Target, an Hsp20/alpha crystallin family protein from unclassified Halobacteriales: MTDGGAEAVDVHEYDDEIRVVADVPGTSRDRIDVRCDGRAVAIRADRDGPPFVARVDLPAYVDDGSGELQFNNGVLEVTFDRDTDPANIGFH

Starting nanobody: QVQLQESGGGLVQAGGSLRLSCAASGNIDDDWNVGWYRQAPGKEREFVAGILSTITSYADSVKGRFTISRDNAKNTVYLQMNSLKPEDTAVYYCAARLWESRETYWGQGTQVTVSS

Predicted structure:
Amino acid sequence: MTDGGAEAVDVHEYDDEIRVVADVPGTSRDRIDVRCDGRAVAIRADRDGPPFVARVDLPAYVDDGSGELQFNNGVLEVTFDRDTDPANIGFH
Amino acid sequence: QVQLQESGGGLVQAGGSLRLSCAASGNIDDDWNVGWYRQAPGKEREFVAGILSTITSYADSVKGRFTISRDNAKNTVYLQMNSLKPEDTAVYYCAARLWESRETYWGQGTQVTVSS
């Protein structure tokens, strides 16, 4: 496994939300930072060894004020409501 | 360097509410990961709630009862605690870390006591 290889980040799209999931073992909630600008998510987590760093474009615009984060058993999950602005709503 | 000062703790009856404040000596805007942690006597410190930019996180034991919020104009992060239970009795600590920084700053804590 390469040190500079892509970290696994999965994006799941639902009718009313978008969910970002990443495996981030070897860290704790207080060392995890997630940001969203409405269309992209950046994740950084400090851990023993190299930090986890990832950036992922979302398949649709989200209400970035709606983001909720959970971290359990090394799995990071961040959930956003989809933006209800008609100009930003994707196919559904 | 950032110094954090918690306030708003106290004694409250079960079912009651308190609002904790975490005021910072420096700017703790949307670039800061700010969290509340609590420690009851004889127990390990546990995560309660956190906010970075607009993304929030809550421990399962407080979801639906506690709300974290940020007021950038006042350089302050709040924890609104509703429907308090005796199990919420603890010293509550504010912690802040700038995005991309490795250093976490901690407040001195504020006591919350929920009587039955």

The site centres on two target strands, I32 to C36 and E68 to Q70, where nonpolar V34 and L69 lie among charged residues such as D33 and R35. Numbering is sequential along each chain rather than by an antibody scheme. All structures and outcomes here are computed, and none has been checked by experiment.

## Candidate 1

What follows from T to H at position 54 in CDR2, with W to L at position 99 in CDR3?

Prediction: Predicted binding is reduced, so the start remains the running best. Binder T54 hydrogen-bonds to the target's D64 backbone, and W99 lies across target D33 to R35, A42 and R44. The mutant cannot be placed reliably, and neither mutation can be blamed alone.

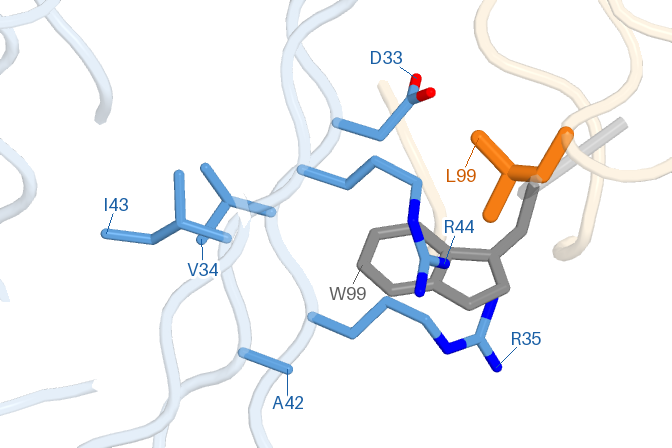
W to L at position 99, with the old side chain gray, the new one orange and target residues, including R35 and R44, blue. Each close-up shows one of several predicted models, with close polar atoms joined by dashes; the text follows the consensus of the predictions, so the two can differ.

## Candidate 2

How does N to Y at position 33, in CDR1, fare?

Prediction: It is expected to reduce affinity. Binder N33 hydrogen-bonds to target D33 and the I32 backbone. A bulky ring may not fit where the small amide does, though the mutant's placement is uncertain.

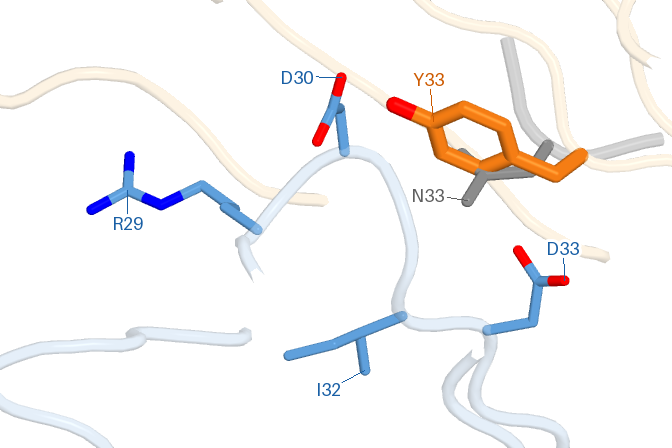
N to Y at position 33, beside target I32 and D33.

## Candidate 3

What about L to F at position 52 with A to R at position 59, both in CDR2?

Prediction: Predicted binding is improved, and both mutations are kept. Like leucine, F52 rests on target D33, V34 and R35, which its flat ring may cover better. Position 59 has no stable contact either way. Binder K63 gains a salt bridge to target E68, while binder D31 loses one to target R35. The mutations' separate effects are unresolved.

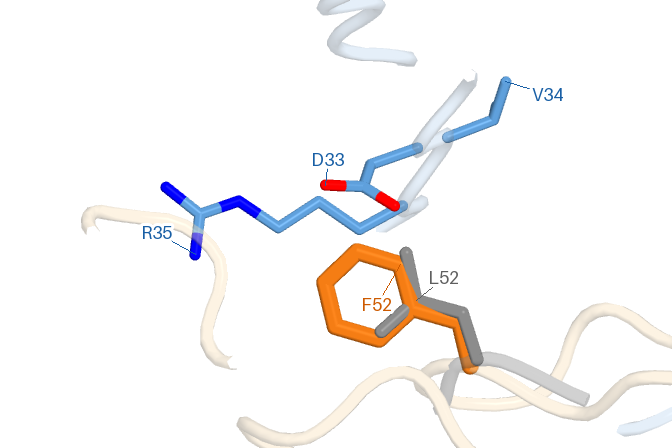
L to F at position 52, beside target D33, V34 and R35.

## Candidate 4

What does S to I at position 57, in CDR2, do?

Prediction: Expected affinity is sharply reduced. Binder S57 hydrogen-bonds to target R29 and the L69 backbone. Isoleucine is bulkier and lacks the hydroxyl, which may explain why no dependable complex emerges.

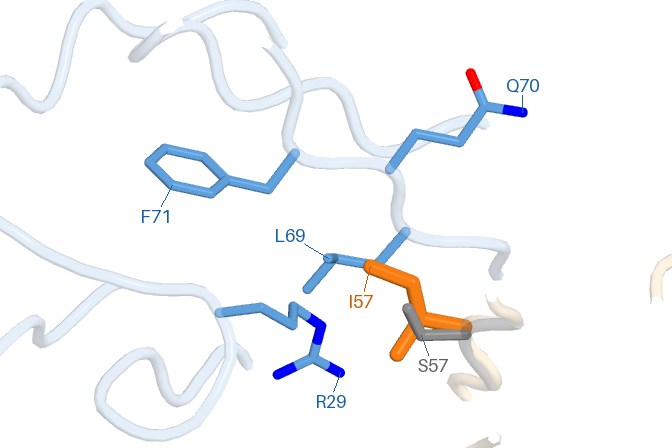
S to I at position 57, overlaid on the earlier pose near target R29 and L69.

## Candidate 5

What comes of T to K at position 56, in CDR2?

Prediction: This is expected to enhance affinity, and K56 joins the running best. Either residue pairs its backbone with those of target G67 and L69, as at a sheet edge. Lysine may complement the nearby acidic target E68, although no salt bridge appears. Elsewhere, binder D31 regains target R35 and binder E100 meets target R44, while binder Y37 and W99 lose some packing.

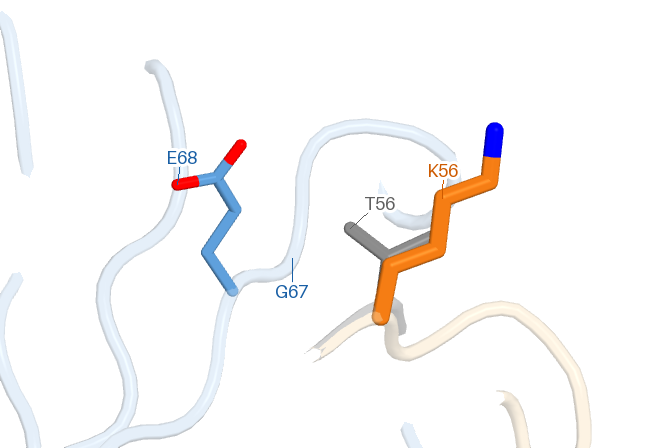
T to K at position 56, beside target G67 and E68.

## Candidate 6

How does the design respond to F to Y at position 52?

Prediction: Modelled binding is greatly reduced. The ring keeps target V34 and R35 but loses D33, and binder R102 loses its backbone hydrogen bond to target R31. The added hydroxyl may be hard to accommodate against this strand.

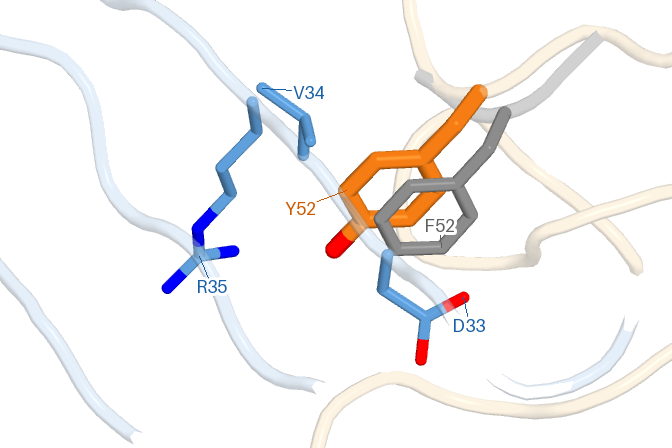
F to Y at position 52, beside target D33, V34 and R35.

## Candidate 7

What is the effect of T to S at position 54?

Prediction: Predicted binding is reduced. Both residues hydrogen-bond to the target's D64 backbone, so the contacts do not explain the difference. Threonine's methyl group might help shape the loop.

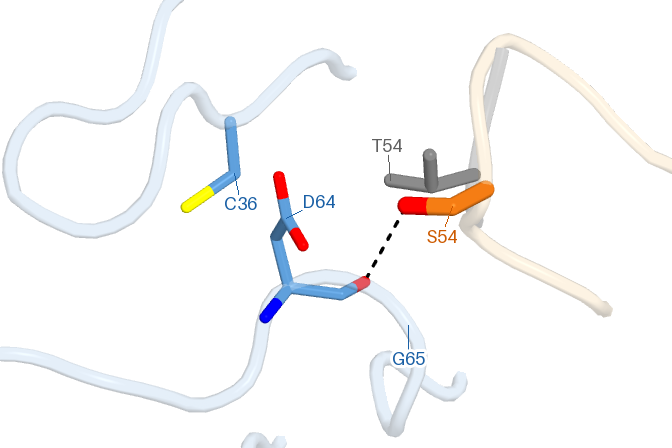
T to S at position 54, beside target C36, D64 and G65.

## Candidate 8

What happens with W to Q at position 99 and R to Q at position 102, both in CDR3?

Prediction: The pair is expected to enhance affinity and is carried forward. Q99 still touches target D33 and adds a hydrogen bond to R35. Q102 keeps the backbone bond to target R31 but loses the bond to R47, and binder Y58 now meets target E68. Neutral amides plausibly suit this arginine-rich surface, though neither mutation is tested alone.

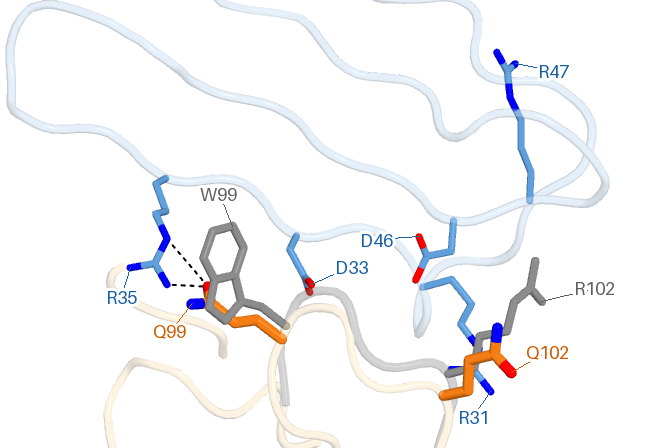
W to Q at position 99 and R to Q at position 102, near target R31, D33, R35 and R47.

## Candidate 9

Where does R to A at position 59 lead?

Prediction: Predicted binding is improved, so the running best regains its original alanine. Neither residue contacts the target consistently, leaving the cause unclear. Removing a positive charge near target R29 may help. In hindsight, F52 is the likelier source of candidate 3's gain.

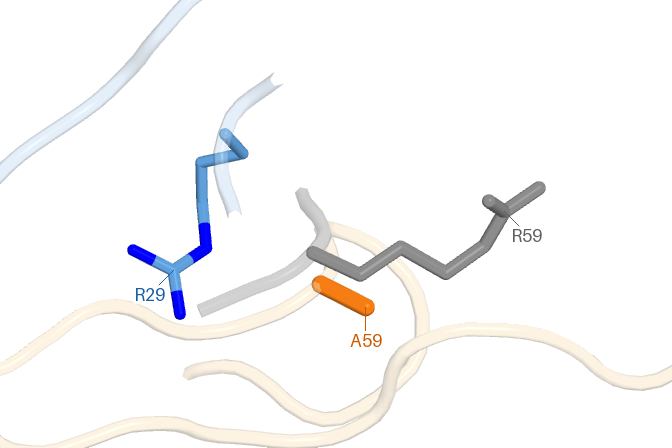
R to A at position 59, with target R29.

## Candidate 10

What results from F to L at position 52 with Q to W at position 99?

Prediction: Computed binding is strongly reduced. L52 lacks the ring's contact with target R35. W99 spreads over target D33 to R35 and A42 to R44 but forfeits the hydrogen bond to R35. Broader packing does not seem to offset these losses, and either mutation could be responsible.

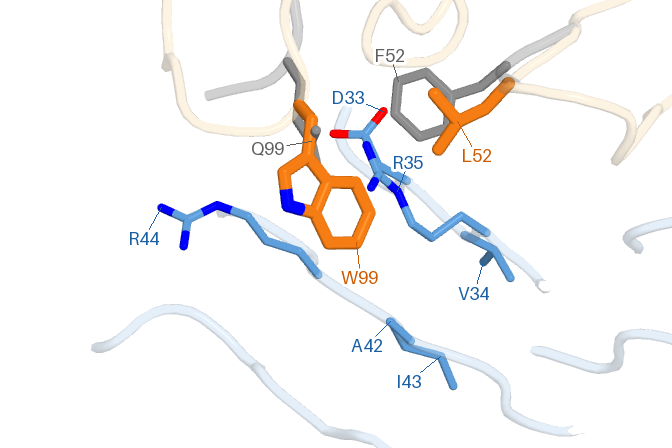
F to L at position 52 and Q to W at position 99, near target D33 to R35 and A42 to R44.

## Candidate 11

How do S to G at position 57 and Y to K at position 58, in CDR2, fare?

Prediction: They are expected to reduce affinity greatly. Binder S57 sits against target R29 and L69, and binder Y58 against target E68. Losing that packing and adding a flexible glycine may loosen the segment, but the mutant's orientation is unresolved.

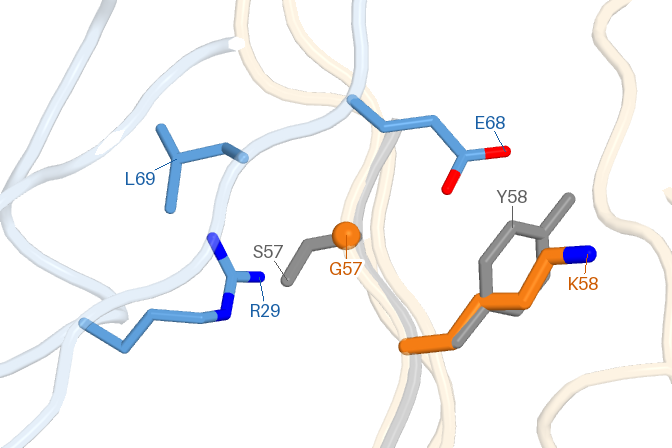
S to G at position 57 and Y to K at position 58, overlaid on the earlier pose near target R29, E68 and L69.

## Candidate 12

What about D to E at position 31 in CDR1, with R to Q at position 97 in CDR3?

Prediction: Predicted binding is much reduced. Binder D31 forms a salt bridge with target R35, as binder R97 does with target D33. Glutamate keeps its charge but reaches farther, whereas glutamine is neutral. Without a trustworthy model of the complex, either could be the cause.

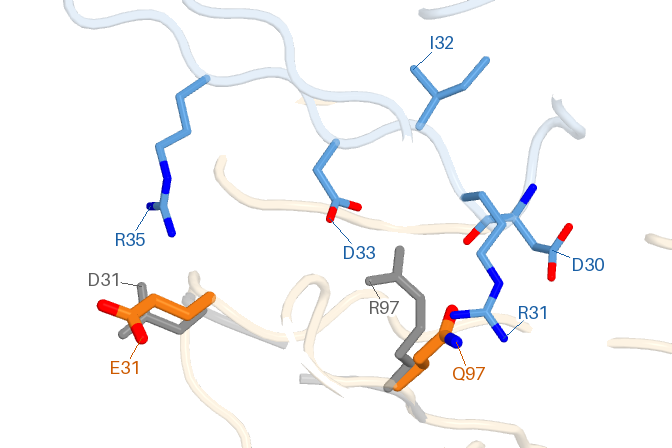
D to E at position 31 and R to Q at position 97, overlaid on the earlier pose near target D33 and R35.

## Candidate 13

What follows from F to L at position 52 with K to T at position 56?

Prediction: Expected affinity is steeply reduced. No reliable arrangement shows whether the packing on target D33 to R35, or the pairing with G67 and L69, survives. Both mutations restore starting residues, suggesting that the CDR3 glutamines need F52, K56 or both.

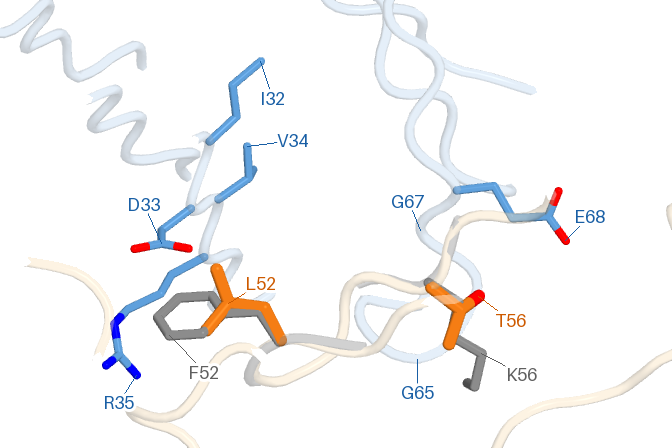
F to L at position 52 and K to T at position 56, overlaid on the earlier pose near target V34, R35, G67 and E68.

## Candidate 14

What does R to A at position 97 do?

Prediction: This single mutation greatly reduces predicted binding. Besides bridging to target D33, R97 hydrogen-bonds to the target's D30 backbone and leans on R31 despite their like charges. Alanine offers neither reach nor charge, probably why the model finds no settled placement.

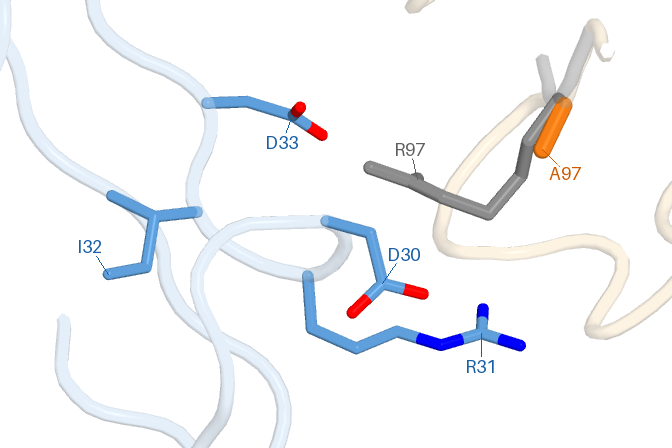
R to A at position 97, overlaid on the earlier pose near target D30 to D33.

## Candidate 15

What comes of T to S at position 54 with I to Y at position 55, in CDR2?

Prediction: Modelled binding is severely reduced. Binder I55 nestles among target V34, L69, V78 and F80, a hydrophobic patch that may not admit a larger, hydroxyl-bearing ring. The mutant's geometry is uncertain, however, and S54 is already unfavorable in candidate 7.

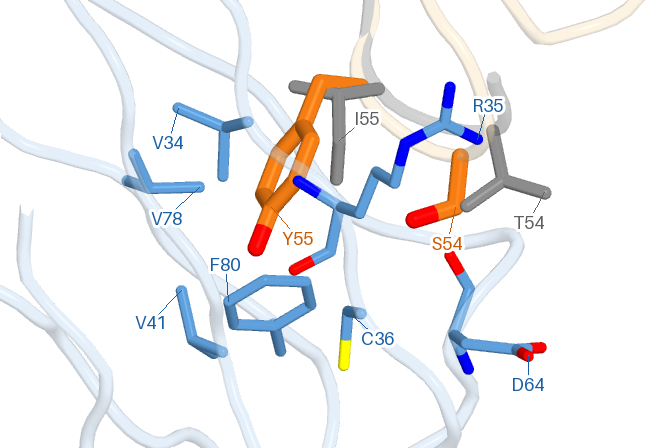
T to S at position 54 and I to Y at position 55, overlaid on the earlier pose near target V34, D64, V78 and F80.

## Candidate 16

What happens with S to N at position 57 in CDR2 and E to I at position 100 in CDR3?

Prediction: Together they are expected to reduce affinity. N57 hydrogen-bonds to target R29 but lacks serine's bond to the L69 backbone. I100 packs widely yet gives up the salt bridge to target R44, and binder Q99 and S101 lose hydrogen bonds. These polar losses may outweigh the added packing.

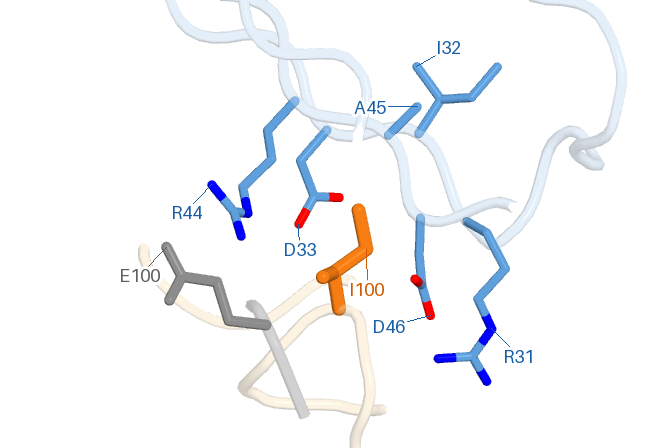
E to I at position 100, near target R31 to D33 and R44 to D46.

## The overall best

Candidate 9 is the overall best: QVQLQESGGGLVQAGGSLRLSCAASGNIDDDWNVGWYRQAPGKEREFVAGIFSTIKSYADSVKGRFTISRDNAKNTVYLQMNSLKPEDTAVYYCAARLQESQETYWGQGTQVTVSS

It differs from the start by F52, K56, Q99 and Q102. Its predicted binding is greatly improved, and its interface is modelled with confidence.

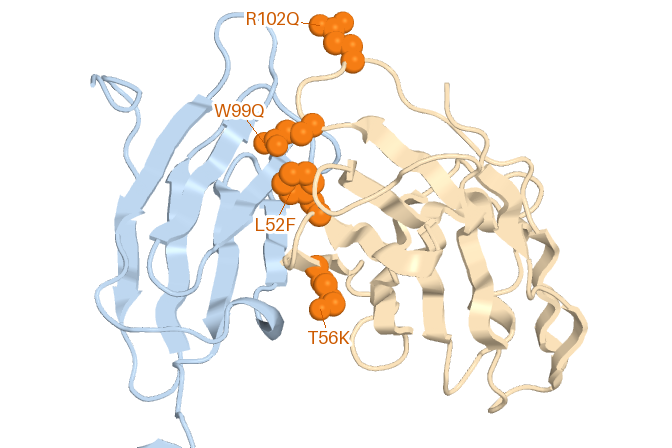
The final complex, with the target pale blue, the binder pale orange and side chains that differ from the start as orange spheres.

## What this target wants

In the binder's CDR2, the predictions favor phenylalanine at 52 against target D33 to R35, threonine at 54 by the target's D64 backbone, and isoleucine at 55 in the hydrophobic patch. Lysine at 56 and a small hydroxyl side chain at 57 suit the stretch that pairs with target G67 and L69.

On the charged surface they favor polar partners: binder R97 and N33 for target D33, binder D31 and Q99 for target R35, and binder E100 for target R44, with neutral glutamine at 102. Support for binder positions 31, 99, 100 and 102 comes only from paired mutations.

The predictions argue against tyrosine at binder position 33 or 52, serine at 54, isoleucine at 57, arginine at 59 and alanine at 97. They also suggest avoiding broader hydrophobic contact in CDR3 when it costs hydrogen bonds or salt bridges.